# Side-chain replacements in a minibinder against a DUF2313 domain-containing protein

The target, from a Ruminococcus DUF2313 domain-containing protein: MDSFSSMKNKLSAIGIYNIENGSNIYNELKAYSVELDRIFSELDTMLREYFIETAQSYGITLREKFLGREKTEYSLEKRREMLKIQQQMMGGECTPKSFEKFLKGCGLTNVQVSESFARQRMAVNISDELSSAAKKEIEEKVNAEVPAQILVTFNYSE

The starting design, an 85-residue minibinder: SKEKEEVMVNKLRSLLSKLGKVIFKRALENAKNLSEEELKQMAGSDGKLSEEEKEETKKLHASHLKGVFVDQQDEIVEELKKRLN

Predicted structure:
């Protein structure tokens, strides 16, 4: 936005001003326009960071810290995808496909999630080779996202 | 959505209002540095201005800058609304 030209035109339109380059009035308008354009630029950055799809910096890191920790080991695109999935899960949508995506976003490659016939059970089948610490972390993350009435069973076939 | 637009517009208006108060104070102070020739041109006078006439002209200048700044604020808000749609 070019606030200087706009304000200069508005002030000139009053009809008593001669706003020449280097005049005190010219320099005053220029100084004010820098402040206005800075505020507009800050808002443009806030708009970019407000949506997961366009966020590049604090719009990503603040959301990740709120949900646990900053995930700097992943690419920006992957971090956006993981945040979108977590947002859907916070909205109460808990499907096998959502959890498969969530677990793949945590770095797993061989994951299958199925619902039992009873509809209150969920089986998570993991073929990845994992340490005991990694298994514990994954089970804690899944159990934190699953509604309390759902029984989750983890099966490891390394 | 309309609710998200209203929140962002309200934040922008709040920031601009705070800046406007600063700018108005600065415009009043900077008006003290206007030359007698500048004051005469703004007042439309051929002769010497009384001290009262000088003060009135300085206040008029600050008022013009405030008005121009407010008009520019409205343009910035409209641009934000366009980007939200």

The site on the target was mostly helical, with a hydrophobic stretch running through Tyr32, Leu36, Ile39, Phe40, Leu43, Met46 and Leu47. Nearby, the target offered nonpolar Met7 and Leu11, polar Ser3, Ser6 and Lys10, and a loop bearing Tyr17. The starting binder covered this surface mainly with helices 1 and 3.

All structures and binding effects were evaluated by computation, and none was measured. Each mutant was made from and compared with the working design, the best sequence up to that point.

## Arg26 to Met and His61 to Ile

Computationally, the binder carrying Arg26 to Met and His61 to Ile bound unfavorably compared with the starting design, and was set aside. Binder Arg26 had rested against target Tyr32, which methionine only grazed. Isoleucine at binder position 61 still met target Tyr17, but lacked histidine's hydrogen bond to it and its contact with target Ile25. Thinner packing at either position could have contributed.

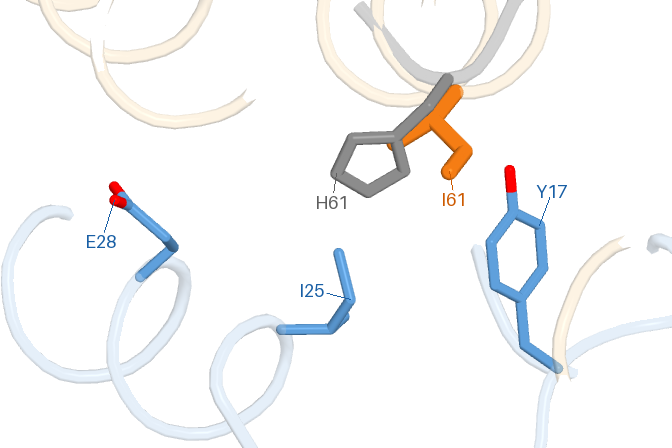
Binder His61 to Ile, with the old side chain in gray, the new one in orange, and target Tyr17, Ile25 and Glu28 in blue. Dashes in these pictures mark polar contacts in a single prediction; some don't hold up in repeat predictions, and the text doesn't count them.

## Val68 to Asp

Replacing Val68 with Asp reduced predicted affinity for the target, so valine stayed. From binder helix 3, valine had nestled against target Met7, Lys10 and Leu11. Aspartate lost Leu11, as did binder Leu65. Although binder Asp71 gained a salt bridge to target Lys10, the new carboxylate was probably costly to strip of water among such nonpolar neighbors.

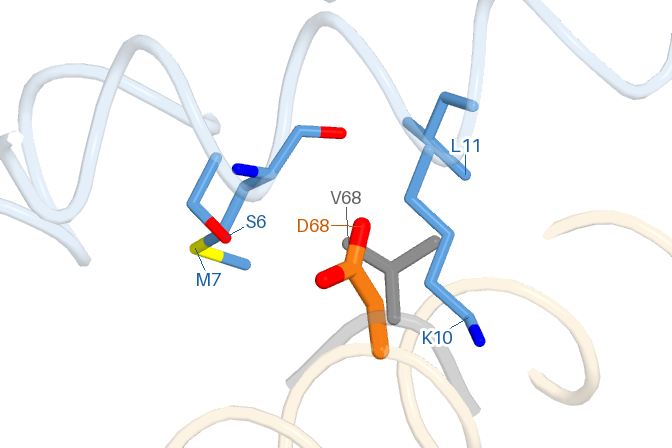
Binder Val68 to Asp, with target Ser6, Met7, Lys10 and Leu11.

## Val68 to Phe

In comparison to the working design, the binder carrying Val68 to Phe showed a loss of predicted affinity and was dropped. The ring reached target Leu36, but both it and binder Leu65 lost touch with target Leu11. Hydrophobicity alone thus seemed insufficient: with aspartate and phenylalanine giving up the same contact, the position appeared to suit a compact nonpolar group.

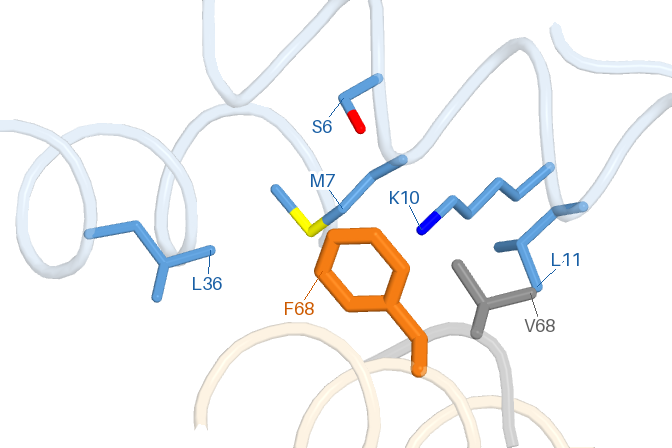
Binder Val68 to Phe, with target Met7, Lys10, Leu11 and Leu36.

## Met42 to Trp and Arg83 to Trp

Met42 to Trp with Arg83 to Trp left a far weaker binder in the predictions, and neither was kept. Met42, in binder helix 2, had lain against target Ile16 and Tyr17, while binder Arg83 had touched target Phe40 and formed a salt bridge with Asp44. The mutant could not be placed reliably on the target, so its contacts were unknown. Excess bulk and the loss of arginine's charge were both plausible causes.

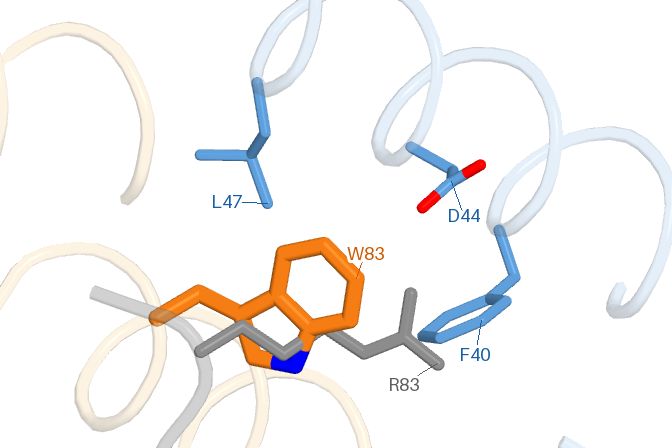
Binder Arg83 to Trp, with target Phe40, Asp44 and Leu47.

## Glu75 to Thr

The calculations suggested that if Glu75 were changed to Thr, binding would be essentially untouched. Binder Glu75 had made a hydrogen bond to target Ser6 and a salt bridge to Lys10, whereas the shorter threonine only brushed target Met1 and Lys10. Those polar links apparently added little, as often happens where water competes for them. With no gain, the working design retained glutamate.

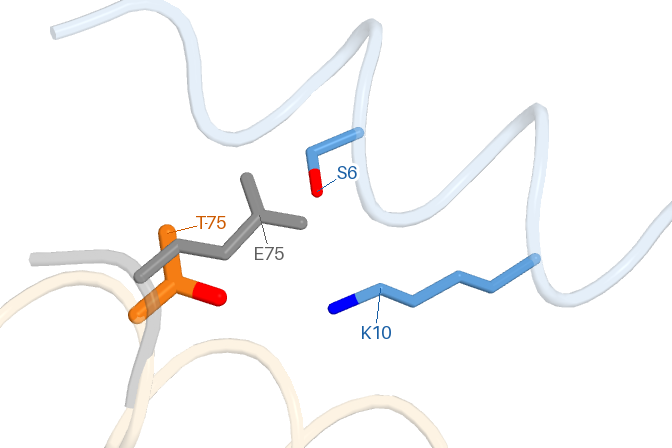
Binder Glu75 to Thr, with target Ser6 and Lys10.

## Lys11 to Met and Gln72 to Tyr

Relative to the working design, Lys11 to Met with Gln72 to Tyr was predicted to bind worse, and was not adopted. Binder position 11 touched target Met46 with either side chain. Binder Gln72 had hydrogen-bonded to target Ser3, Ser6 and Lys10 while lying against Met7 and Leu36. Tyrosine remained beside the serines and Leu36 but lost those bonds and the Met7 contact. Its rigid ring may have fitted poorly here, though the two replacements were not tested apart.

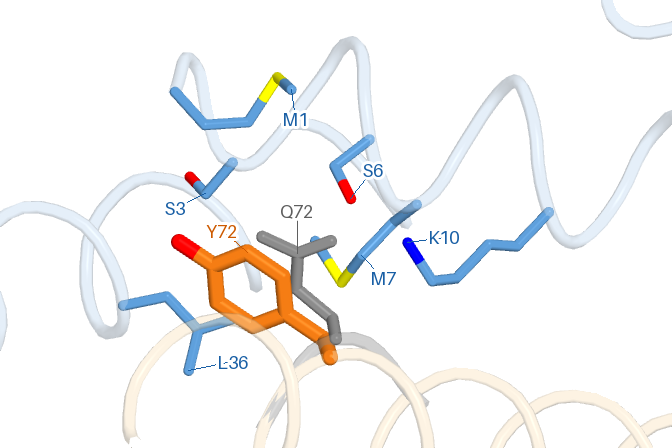
Binder Gln72 to Tyr, with target Ser3, Ser6, Met7, Lys10 and Leu36.

## His61 to Phe and Gln72 to Thr

Computationally, the binder carrying His61 to Phe and Gln72 to Thr bound far less favorably than the working design, which stayed in place. No trustworthy arrangement of the complex emerged to explain this. Chemically, phenylalanine could not reproduce histidine's hydrogen bond to target Tyr17, and threonine was probably too short to span target Ser3, Ser6 and Met7 as glutamine had.

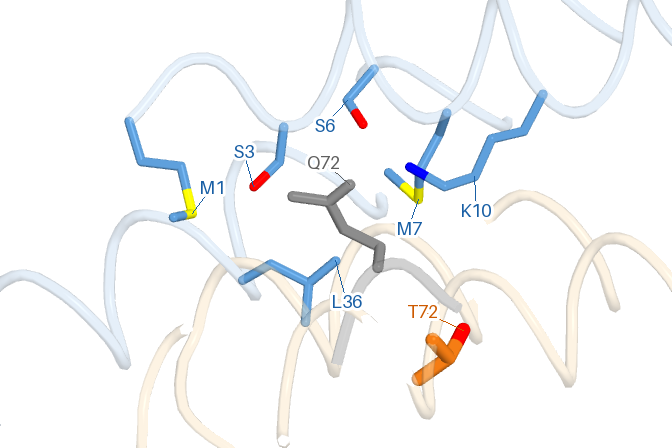
Binder Gln72 to Thr, with the mutant laid onto the earlier design's pose beside target Ser3, Ser6, Met7, Lys10 and Leu36.

## Asn33 to Thr and His61 to Leu

The replacements Asn33 to Thr and His61 to Leu sharply reduced predicted affinity and were discarded. Binder Asn33 had only skimmed target Asn24, whereas binder His61 had engaged target Tyr17 and Ile25. Position 61 was therefore a suspect, but a beta-branched threonine might also have unsettled binder helix 1. The mutant's placement was too uncertain for contacts to settle the matter.

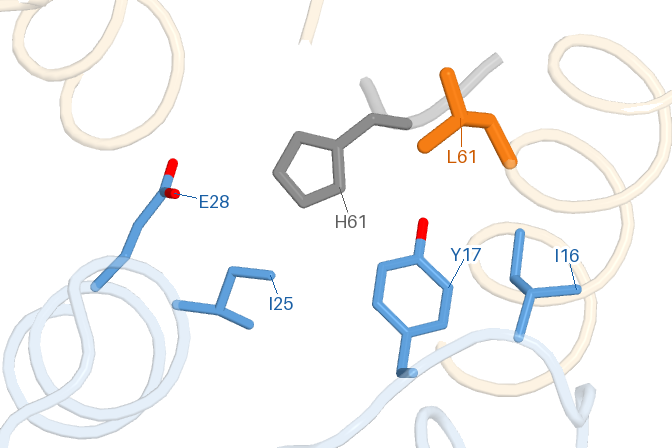
Binder His61 to Leu, with the mutant laid onto the earlier design's pose beside target Ile16, Tyr17, Ile25 and Glu28.

## Met42 to Phe and Gln72 to Asn

In comparison to the working design, the binder carrying Met42 to Phe and Gln72 to Asn showed a loss of computed affinity and went no further. Binder Phe42 kept target Tyr17 but lost Ile16. Binder Asn72, a methylene shorter than glutamine, still bonded to target Ser6 and touched Leu36, but no longer engaged Ser3, Met7 or Lys10. This suggested that reach mattered at position 72, although Phe42 may have shared the blame.

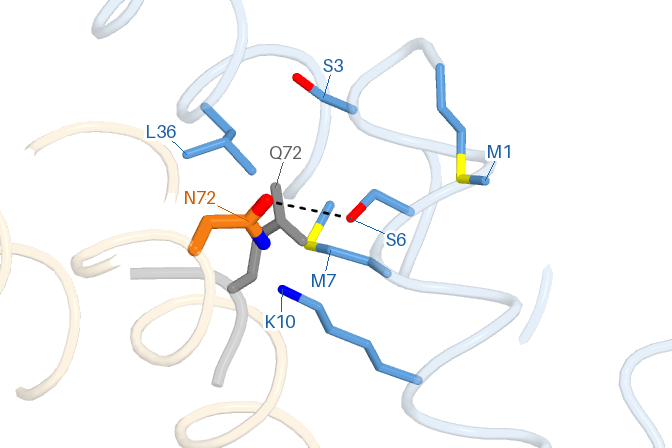
Binder Gln72 to Asn, with target Ser3, Ser6, Met7, Lys10 and Leu36.

## Ile23 to Val

Ile23 to Val made a stronger binder in the predictions, and this mutant became the working design. Both side chains, in binder helix 1, leaned on target Tyr32, so the local contact did not explain the gain. Elsewhere, binder Phe69 picked up target Met7 and Tyr32, and binder Leu80 reached target Phe40, while helix 1 lost some contacts, including that of Lys4 with target Tyr50. Trimming the side chain may have let the helices settle differently.

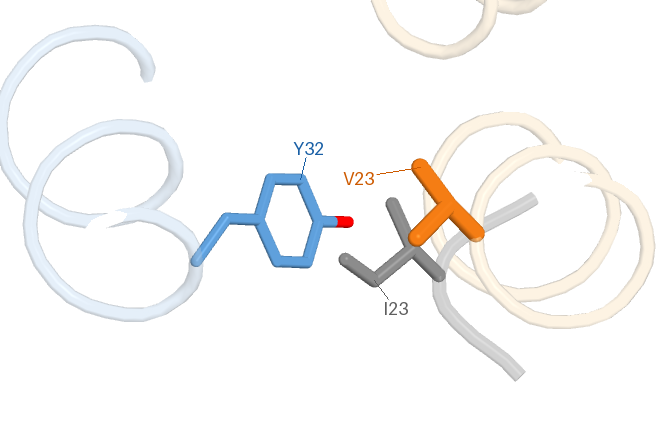
Binder Ile23 to Val, with target Tyr32.

## Lys4 to Met and Ala27 to Ile

With Lys4 changed to Met and Ala27 to Ile, binding was expected to improve, and both joined Val23 in the working design. Binder Lys4 had no lasting contact by this stage, whereas methionine lay against target Tyr50 and Arg63. Binder Ala27 had scarcely reached target Glu28 and Tyr32, whereas isoleucine sat against the Tyr32 ring. Binder Met8 also exchanged target Leu47 for Met46, Glu49 and Tyr58, while binder Met42 left target Ile16 and Tyr17.

An uncharged chain probably suited the neighborhood of target Arg63 better than lysine, and isoleucine offered more nonpolar surface than alanine. Neither replacement could be credited alone.

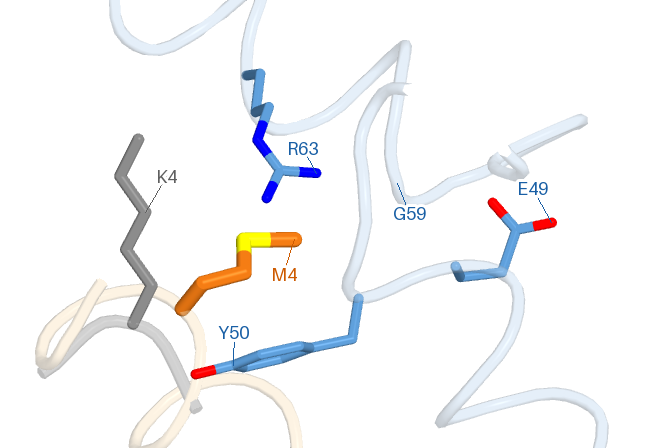
Binder Lys4 to Met, with the old binder laid onto the new pose beside target Glu49, Tyr50, Gly59 and Arg63.

## Gln72 to Glu

Relative to the working design, Gln72 to Glu was predicted to bind about the same, so glutamine stayed. Nearly identical in shape, glutamate preserved the hydrogen bonds to target Ser3 and Ser6 and the packing against Met7 and Leu36, consistent with a need for that length and a polar tip. It added a salt bridge to target Lys10, whose benefit may have been offset by the cost of partly burying a charge.

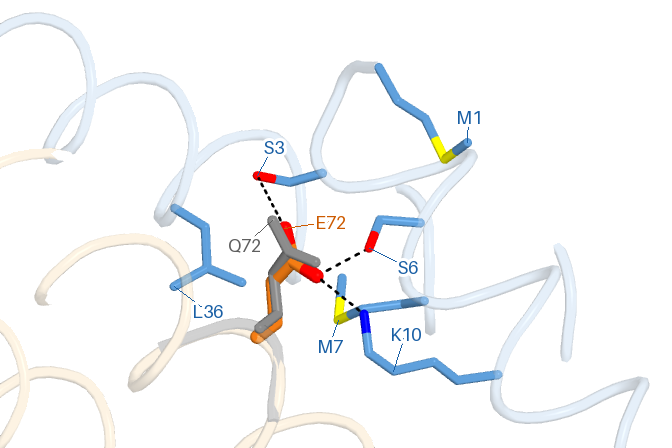
Binder Gln72 to Glu, with target Ser3, Ser6, Met7, Lys10 and Leu36.

## Leu12 to Val and Arg83 to Phe

Computationally, the binder carrying Leu12 to Val and Arg83 to Phe bound less favorably than the working design and was rejected. Binder Val12 kept target Met46 but fell short of Leu43. Binder Phe83 kept target Leu47 but lost Leu43 and the salt bridge to Asp44. Uncovering Leu43 and removing the charge pair were both plausible costs, with no way to apportion them.

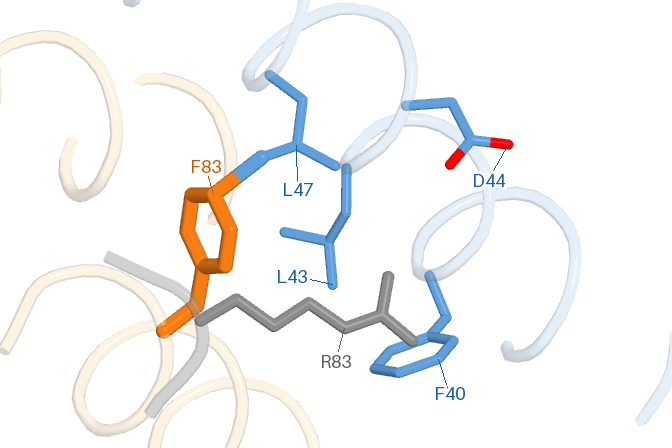
Binder Arg83 to Phe, with target Phe40, Leu43, Asp44 and Leu47.

## Leu65 to Met

The Leu65 to Met replacement was roughly neutral for predicted affinity and was not carried forward. Binder Leu65 had touched target Leu11 and Ile25. Methionine kept Leu11 and traded Ile25 for target Glu28, Leu29 and Tyr32. The wider reach brought no clear benefit, perhaps because ordering a flexible side chain costs entropy.

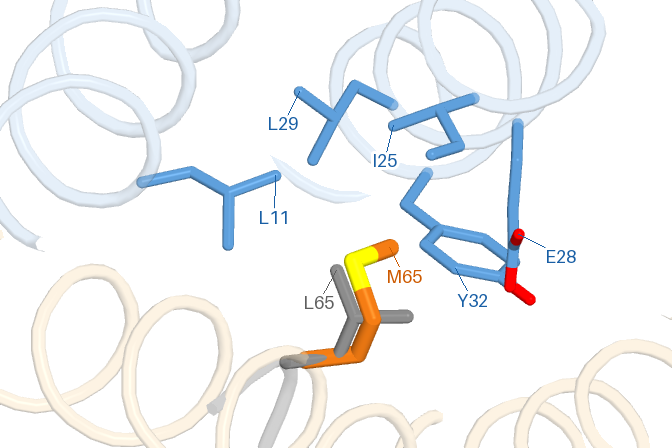
Binder Leu65 to Met, with target Leu11, Ile25, Glu28, Leu29 and Tyr32.

## His61 to Met and Asp71 to Gln

In comparison to the working design, the binder carrying His61 to Met and Asp71 to Gln showed no appreciable change in predicted affinity, and neither replacement was retained. Binder Met61 rested on target Tyr17 without the hydrogen bond, and binder Gln71 touched target Lys10 as aspartate had. Histidine's hydrogen bond thus seemed dispensable in this setting, though a new salt bridge between binder Arg26 and target Glu28 may have compensated.

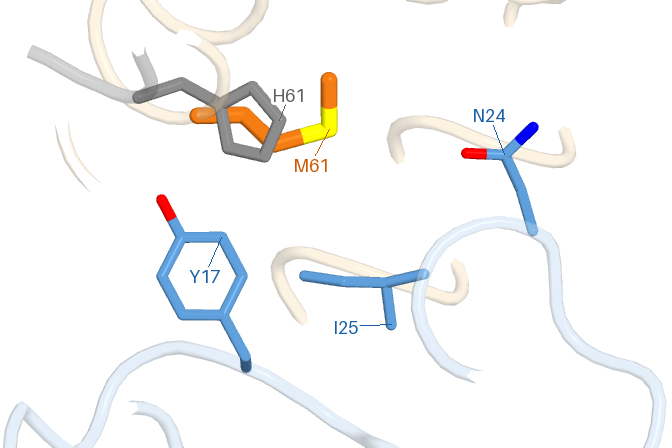
Binder His61 to Met, with target Tyr17, Asn24 and Ile25.

## The final design

The best design of the series carried Lys4 to Met, Ile23 to Val and Ala27 to Ile. It was predicted to bind far better than the start, and its interface was modelled with confidence.

Its sequence: SKEMEEVMVNKLRSLLSKLGKVVFKRILENAKNLSEEELKQMAGSDGKLSEEEKEETKKLHASHLKGVFVDQQDEIVEELKKRLN

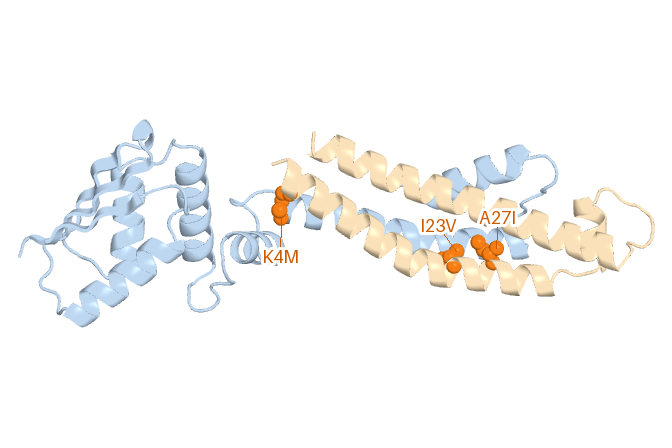
The final complex, with the target in pale blue, the binder in pale orange, and side chains that differ from the start as orange spheres.

## What the target wanted from a binder

The predictions favored a largely nonpolar face on binder helix 1. Met4 and Met8 covered the region around target Tyr50, leucines 12, 15, 16 and 19 followed the target's hydrophobic stretch, and Val23 and Ile27 met target Tyr32. Valine was preferred to isoleucine at position 23, while Met4 and Ile27 were supported only as a pair.

On binder helix 3, they favored leucine or methionine at 65 and compact, nonpolar valine at 68, both against target Leu11. Binder position 72 suited glutamine or glutamate, reaching target Ser3, Ser6 and Met7. The best designs kept Arg83 opposite target Asp44, and histidine at 61 against target Tyr17, where methionine was tolerated alongside binder Gln71. Salt bridges from binder positions 72 or 75 to target Lys10 made little computed difference.

The clearest choices to avoid were aspartate and phenylalanine at binder position 68. The predictions also disfavored mutants with tyrosine or shorter side chains at 72, aromatic rings at 42 or 83, valine at 12, or isoleucine, leucine or phenylalanine at 61, though each of these was tested only alongside another replacement.